Researcher: This site on a CBS domain-containing protein from the Terrabacteria group mixes exposed strand backbone and hydrophobic side chains with several glutamates. How does an antibody Fv cover it without leaving polar groups unpaired?

The target sequence is: MSELKARNVMSKEVLVVEKGTLVKEVAKLFTEKKIGGAPVVDENGKLVGIVTEGDLIMQDVRIHFPTYIHLLDGFIFLQSFGRFERELKKAVGARAEDVMTPDVVTVSEDTPLEEIATLMVEKDVSRLPVLRGDKIVGMVTKGDIVRAIARD

The starting Fv is: VH: QVQLVQSGAEVKKPGSSVKVSCKASGGSFSFYRYSWVRQAPGQGLEYLGEVRLAYGSINYNKKFKGRVTITADKSTSTAYMELSSLRSEDTAVYYCARTPFAFYLLNKEDYYWGQGTMVTVSS VL: DVVMTQSPLSLPVTLGQPASISCRSSQSVPEYPGGAQLNWFQQRPGQSPRRLIYKVSNRDSGVPDRFSGSGSGTDFTLKISRVEAEDVGVYYCMQYSQGQETFGQGTKLEIK

Here is the predicted structure of the unmutated complex.
């Protein structure tokens, strides 16, 4: 068991989302495929982030609540103009790259299972892309780790 | 089964327009890129443009600037290509093609072509 | 704009012999994760094109292993290790980048 590595437990059939995909289409994909998250790639297949159901839920919350307060003074609105543009973009047609987590925690094929589990806890993530160089070769989830332990 | 079924052959006069349909069956219509490619008699393949439904975007080959209009209807799972201001050199077989886009298995791709639609432009 | 140049344009081959088709890009084809978007298509007489190879070297489903693709940067090659009668047709390379498909001119493979 101490010799298990990412390559031994990872899913090799990796479903990816391209960065320009509309959030509403990502939501449909997650529902249809019954998945909670996917790596986000650019047009060349390079990993640029991860998008999860949690990211989609937060997008919906922001859209349904006003992103500005215009009642008493406009300075709150002006103080956050860059933030306002980001929230407006999310309201009218956000894409995976707008809601994803861009600082993706990854592992290599040779990363020991214990280190993977530690990373998941320390970085508060439930899934990690597995890389060979800059190529995605698999995914490891908390479920993959649990299943590997159960087979023991 | 995945199939792309195109509309039937058409004969058109110069200056008119033609609209070719491509009905997709199998899979989710929105999860694919639909491209249009033509082939004049005895000639090679020439790209016209594409629709990327999950991006909400359309791209055209600049050579056809303004003459090609690509659309899609999600309710009927049908992509369309319209070529306007037809000339005799537009006589060709017009193909639609489909490949996964936006959401796909990283190391596994499908690529499908329709049967082709012959468009003849003659006086 | 990207230009894809194939050679030869006409390729007569004796049955059972190898064949090789070159495709050269005017610009380097990016090789980032997932592979370069360089594809090979076969069009048999009277048929729609069919993809053989995607991302430089991956055979599509149902493609015989006598077909192989290789290359990087600007130079790509399709090889047929042993040509069969059913291989007659026109072969195209194609690059996809930034919403554009760019085809080579085609290579007509014929049996001598």
């Amino acid at each position: 068991m101490s010799e298990l590595k990412a390559r031994n437990v990872m899913s090799k059939e990796v479903l990816v989302v391209e960065k320009g995909t509309l959030v509403k289409e990502v939501a449909k994909l997650f529902t249809e495929k019954k998945i909670g998250g996917a790596p986000v790639v650019d047009e060349n297949g390079k990993l640029v982030g991860i998008v999860t159901e949690g990211d989609l839920i937060m997008q919906d919350v922001r859209i349904h609540f006003p992103t500005y307060i215009h009642l008493l003074d406009g300075f709150i609105f002006l103080q956050s103009f860059g933030r306002f543009e980001r929230e407006l973009k999310k309201a009218v047609g956000a894409r995976a790259e707008d809601v994803m987590t861009p600082d993706v925690v990854t592992v290599s094929e040779d990363t020991p299972l214990e280190e993977i589990a530690t990373l998941m806890v320390e970085k508060d993530v439930s899934r990690l892309p597995v890389l060979r160089g800059d190529k995605i070769v698999g995914m490891v989830t908390k479920g993959d780790i649990v299943r590997a332990i159960a087979r023991d | 089964q995945v199939q792309l079924v195109q509309s039937g052959a058409e004969v058109k006069k110069p200056g008119s327009s033609v609209k070719v349909s491509c009905k997709a069956s199998g899979g989710s219509f929105s999860f694919y890129r639909y491209s249009w490619v033509r082939q004049a008699p005895g000639q090679g393949l020439e790209y016209l443009g594409e629709v990327r439904l999950a991006y909400g975007s359309i791209n055209y080959n600049k050579k056809f600037k303004g003459r090609v209009t690509i659309t899609a209807d999600k309710s009927t799972s049908t992509a369309y290509m319209e070529l306007s201001s037809l000339r005799s050199e537009d006589t060709a077989v017009y193909y639609c093609a489909r490949t996964p886009f936006a959401f796909y298995l990283l190391n596994k791709e499908d690529y499908y072509w329709g049967q082709g639609t012959m468009v003849t432009v003659s006086s | 704009d990207v230009v894809m140049t194939q050679s030869p344009l006409s390729l007569p081959v004796t049955l059972g012999q190898p064949a090789s088709i070159s495709c050269r890009s005017s610009q380097s084809v990016p090789e980032y994760p997932g592979g370069a978007q360089l594809n090979w298509f076969q069009q048999r007489p009277g048929q729609s094109p069919r993809r053989l190879i995607y991302k430089v070297s991956n055979r599509d489903s149902g493609v015989p292993d006598r077909f192989s693709g290789s290359g990087s940067g600007t130079d790509f090659t399709l090889k047929i290790s042993r040509v069969e009668a059913e291989d007659v047709g026109v072969y195209y390379c194609m690059q996809y980048s930034q919403g554009q498909e760019t085809f080579g001119q085609g290579t007509k493979l014929e049996i001598k």

Modeller: All the structures and binding outcomes here come from computation, and none from measurement. I mark heavy-chain residues H: and light-chain residues L:, and leave target residues unprefixed. Numbering runs sequentially along each chain.

At the start, CDR-H3 pairs its backbone with V14, V16 and E18. CDR-H1 meets the helix carrying K28, L29 and E32, CDR-H2 lies along the loop from G20 to L22, and CDR-L1 reaches N44 and G45.

Researcher: Should I expect H:A54Q with L:Q98Y to boost binding?

Modeller: No, expect a decline. H:A54 in CDR-H2 shares a backbone hydrogen bond with L22 and rests against E25, while L:Q98 in CDR-L3 only grazes E43. This design has no reliable pose, so I cannot say which larger side chain is responsible.

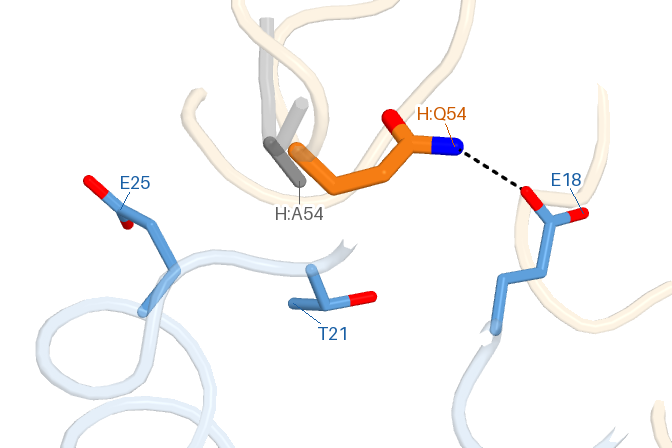
H:A54Q is shown near E18, T21 and E25, with the old side chain gray, the new one orange and target residues blue. In every panel, a dashed line is a polar contact in that particular model; a bond that most other predictions lack is treated as absent in the text.

Researcher: In which direction does L:Y32F push binding?

Modeller: Nowhere much; predicted binding stays put. Either ring at this CDR-L1 position lies against N44, which suggests the hydroxyl adds little. The start remains the working design.

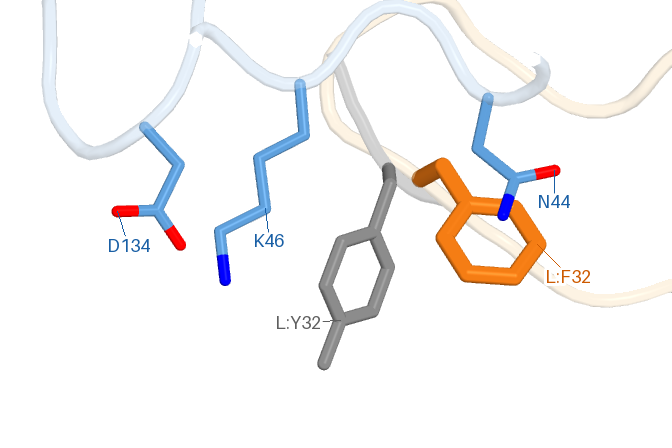
L:Y32F is shown with N44, K46 and D134.

Researcher: Describe the change in predicted affinity from H:F103S with H:Y104K.

Modeller: Predicted affinity falls. In CDR-H3, H:F103 contacts L15, V17, L29 and K33, while H:Y104 covers V16 and E18 and hydrogen-bonds to both. The new pose is uncertain, but swapping both rings for polar side chains probably sacrifices hydrophobic burial.

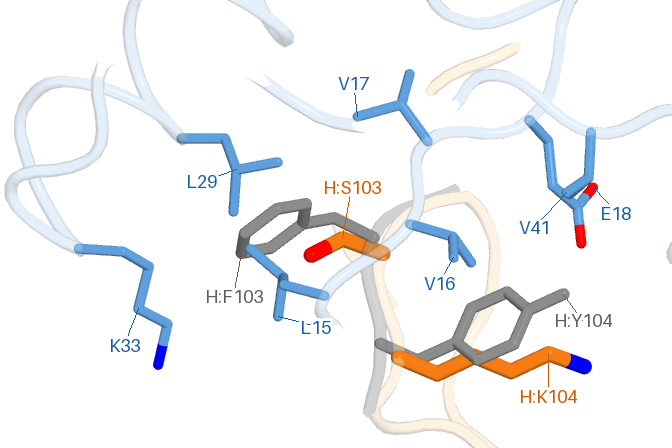
H:F103S and H:Y104K are shown with L15 through E18, L29 and K33.

Researcher: Should I expect a boost from H:Y104F?

Modeller: No, a decline is predicted. Phenylalanine keeps the ring but lacks the hydroxyl that bonds to E18. That loss is a plausible cause, though there is no dependable pose to confirm it.

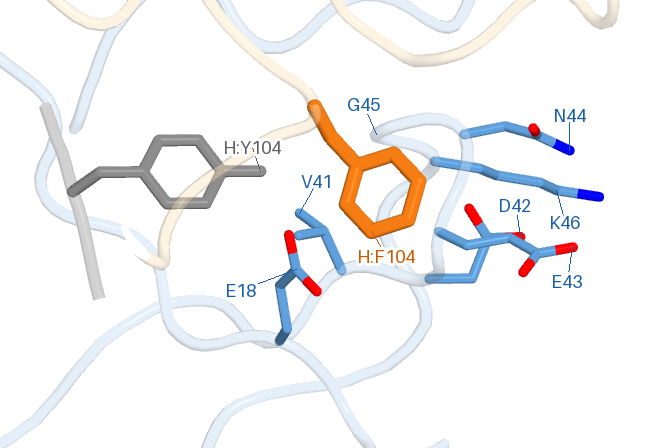
H:Y104F is laid onto the earlier design's pose, near E18 and V41 through K46.

Researcher: Which way does H:A102G push binding?

Modeller: Sharply upward in the predictions, and this becomes the working design. H:A102 in CDR-H3 pairs with the backbone of E18 and sets its methyl against T21. Glycine keeps the pairing and hydrogen-bonds to T21 through its own backbone. Removing the methyl seems to let the loop settle closer, outweighing a lost contact between H:A54 and E25.

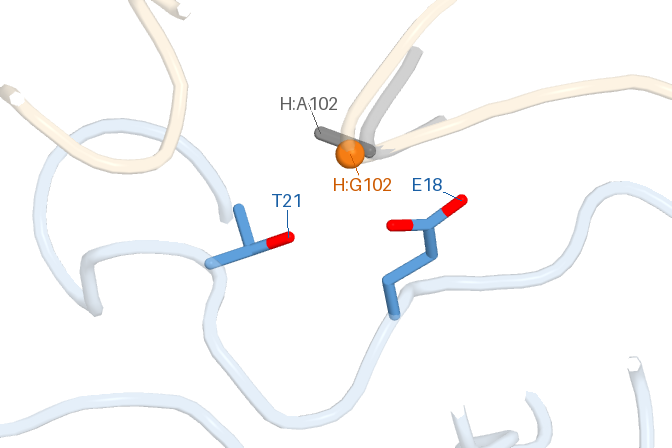
H:A102G is shown with E18 and T21.

Researcher: What happens to predicted affinity with H:G102L and H:L105K?

Modeller: It falls steeply. H:G102 bonds to E18 and T21, and H:L105 leans on L15. Leucine may crowd the first spot, and lysine may suit the hydrophobic second one poorly. No trustworthy pose emerges, and the two effects cannot be separated.

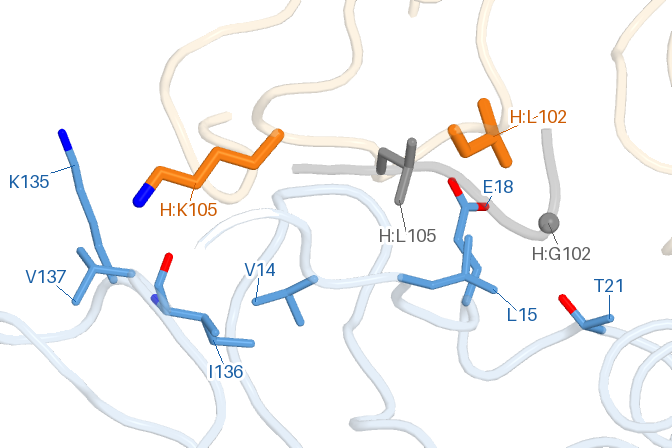
H:G102L and H:L105K are laid onto the earlier design's pose, near V14, L15, E18 and T21.

Researcher: Is H:Y104N likely to boost binding?

Modeller: No, expect it to weaken. Asparagine preserves the backbone bond to V16 but gives up the ring's packing against V16 and E18. Since phenylalanine also fares worse, this position appears to want ring and hydroxyl together, although the hydroxyl's bond to E18 is absent from the current working design's model.

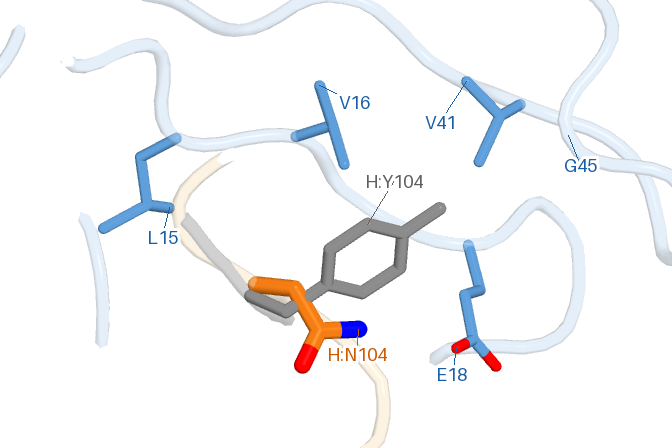
H:Y104N is shown with V16, E18 and V41.

Researcher: In which direction do H:L53D and H:Y55R push binding?

Modeller: Far downward, as modelled. In CDR-H2, H:L53 only brushes L22 and E25. H:Y55 lies against E18, G20 and T21, and hydrogen-bonds to E18 and, through its backbone, R95. The new pose is unresolved, but aspartate could repel E25, and arginine could both lose the ring's fit and repel R95.

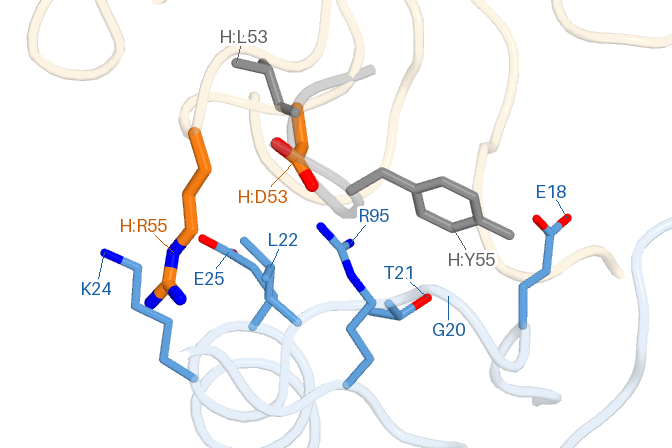
H:L53D and H:Y55R are laid onto the earlier design's pose, near E18, G20, T21, L22, E25 and R95.

Researcher: Describe the effect of H:S28T on predicted affinity.

Modeller: It holds about steady. In the working design, H:S28 in CDR-H1 hardly reaches K28 and E32. Threonine touches E32 and hydrogen-bonds to it, but perhaps that bond merely replaces one to water. Serine stays.

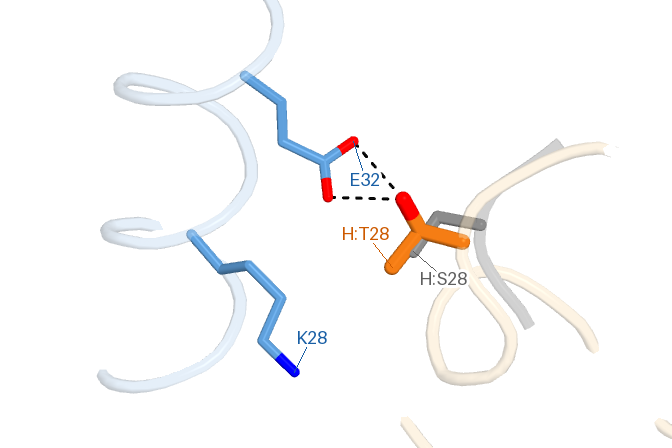
H:S28T is shown with K28 and E32.

Researcher: Should I expect L:Y32F with L:P33L to boost binding?

Modeller: Yes, a boost is predicted, and both join H:A102G in the working design. Where L:Y32 contacts only N44, L:F32 also reaches E18, E43 and G45. L:P33 rests on D134 and K135, whereas L:L33 lies against V41 and G45. Replacing proline may let CDR-L1 reseat itself. L:Y32F alone is neutral in the starting design, but L:P33L never appears alone, so the credit belongs to the pair.

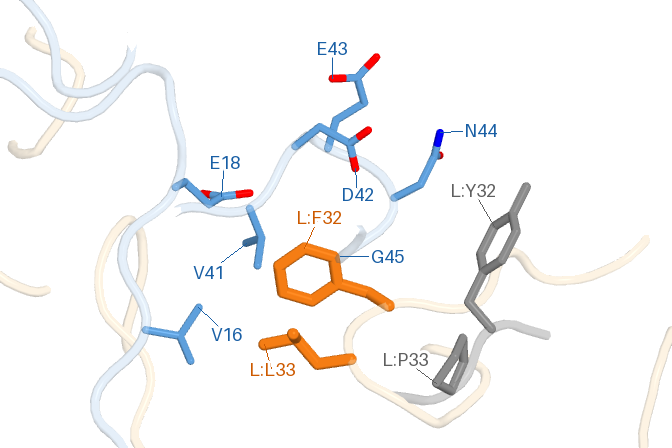
L:Y32F and L:P33L are shown near E18 and V41 through G45, with the old binder laid onto the new pose.

Researcher: Where do H:S30K and H:L106Y push binding?

Modeller: Steeply downward, by prediction. H:S30 in CDR-H1 hydrogen-bonds to E25; lysine instead lies against E25 and K28 and forms a salt bridge with E32, while H:F31 loses touch with K28. In CDR-H3, H:L106 nestles among V14, V16 and I136. Tyrosine keeps only the backbone bond to V14, suggesting a poor fit to that hydrophobic patch.

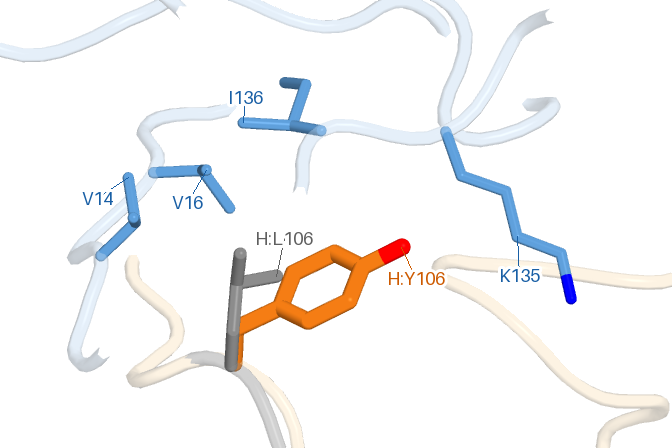
H:L106Y is shown with V14, V16, K135 and I136.

Researcher: How does predicted affinity change with H:S30K alone?

Modeller: It falls. Lysine again touches K28 and bridges to E32, which apparently cannot repay the loss of serine's bond to E25 and of H:F31's contact with K28. The drop is smaller than the pair's, implying that H:L106Y carries its own cost.

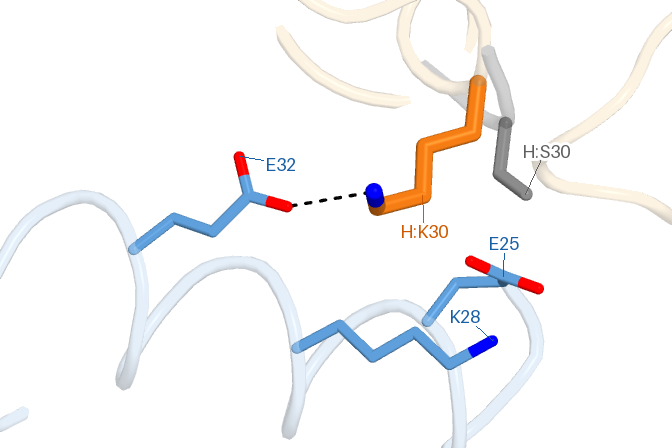
H:S30K is shown with E25, K28 and E32.

Researcher: Should I expect H:G56S with H:G102M to strengthen binding?

Modeller: No, expect a large decline. At H:56 in CDR-H2, either residue just skims L22. Methionine at H:102 loses glycine's bonds to E18 and T21 and contacts L29 instead, while H:F103 leaves T21, E25 and V26. CDR-H3 appears displaced, and new contacts, including a salt bridge from H:R52 to E18, do not compensate. That points toward methionine without isolating it.

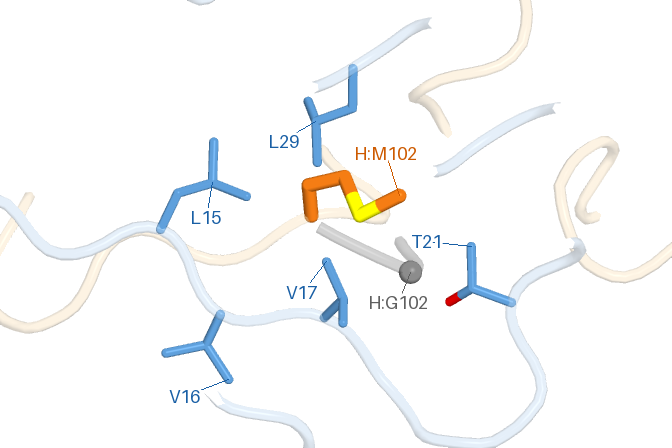
H:G102M is shown near V17, T21 and L29, with the old binder laid onto the new pose.

Researcher: In which direction do H:F101M and H:G102A move binding?

Modeller: Strongly downward in the model. Either residue at H:101 makes only glancing contact with E18. Alanine keeps the backbone pairing with E18 but loses glycine's additional bonds to E18 and T21. H:L105 also parts from E13, and H:L106 from V16. This fits the earlier preference for glycine, though H:F101M may contribute.

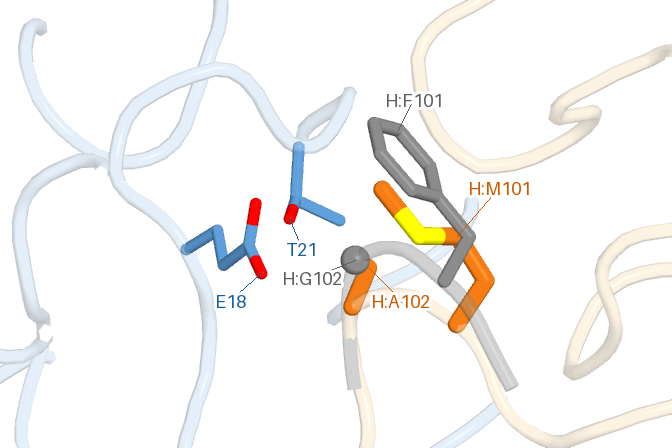
H:F101M and H:G102A are shown with E18 and T21.

Researcher: Describe the change in predicted affinity from H:G102Q.

Modeller: Predicted affinity drops sharply. Like alanine in the start, glutamine pairs with E18 but presses against T21 without bonding to it. H:S30 loses its bond to E25, and H:F103 its contact with V26. Every side chain tried here is consistent with too little room for anything beyond glycine.

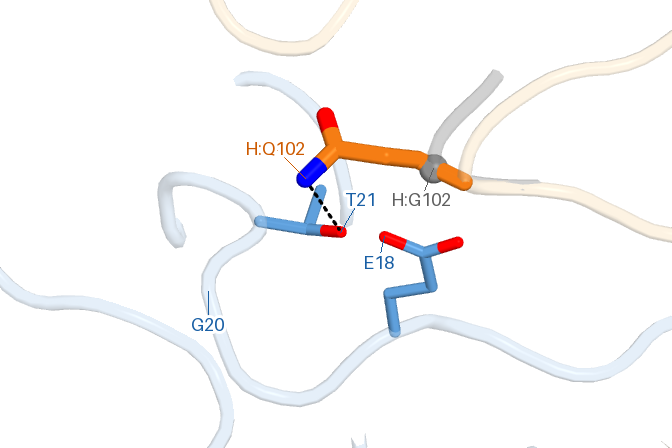
H:G102Q is shown with E18, G20 and T21.

Researcher: Which design ranks highest overall?

Modeller: The one carrying H:A102G, L:Y32F and L:P33L. It is predicted to bind far better than the start, and its interface is modelled with confidence.

Its sequence is: VH: QVQLVQSGAEVKKPGSSVKVSCKASGGSFSFYRYSWVRQAPGQGLEYLGEVRLAYGSINYNKKFKGRVTITADKSTSTAYMELSSLRSEDTAVYYCARTPFGFYLLNKEDYYWGQGTMVTVSS VL: DVVMTQSPLSLPVTLGQPASISCRSSQSVPEFLGGAQLNWFQQRPGQSPRRLIYKVSNRDSGVPDRFSGSGSGTDFTLKISRVEAEDVGVYYCMQYSQGQETFGQGTKLEIK

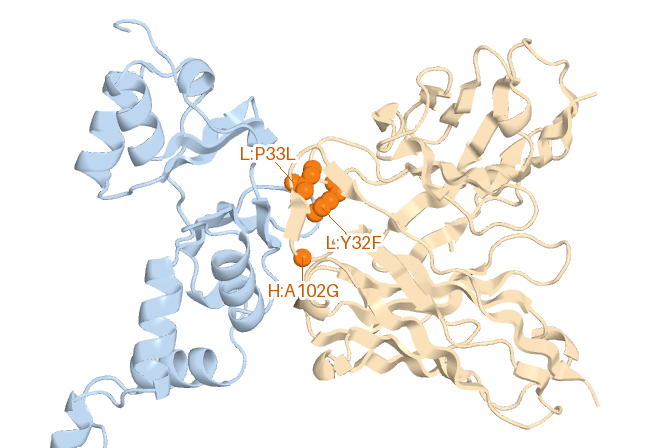
The whole final complex is shown with the target pale blue, the binder pale orange and the side chains that differ from the start as orange spheres.

Researcher: What does this target want from a binder?

Modeller: The predictions favor a CDR-H3 backbone paired with V14, V16 and E18, with glycine at H:102 to approach T21. They favor tyrosine at H:104 beside E18, and leucine at H:106 among V14, V16 and I136. Hydrophobic H:F103 and H:L105 and aromatic H:Y55 also carry the interface, though their replacements come only in pairs.

Around that core, the preferred design keeps small, polar H:S30 and positive H:K74 facing E25, H:F31 on the helix, and hydrophobic L:F32 and L:L33 together against the stretch from V41 to G45. Serine and threonine serve about equally at H:28. The predictions argue against any side chain at H:102, losing the ring or hydroxyl at H:104, putting tyrosine at H:106, or trading serine's hydrogen bond at H:30 for a lysine salt bridge.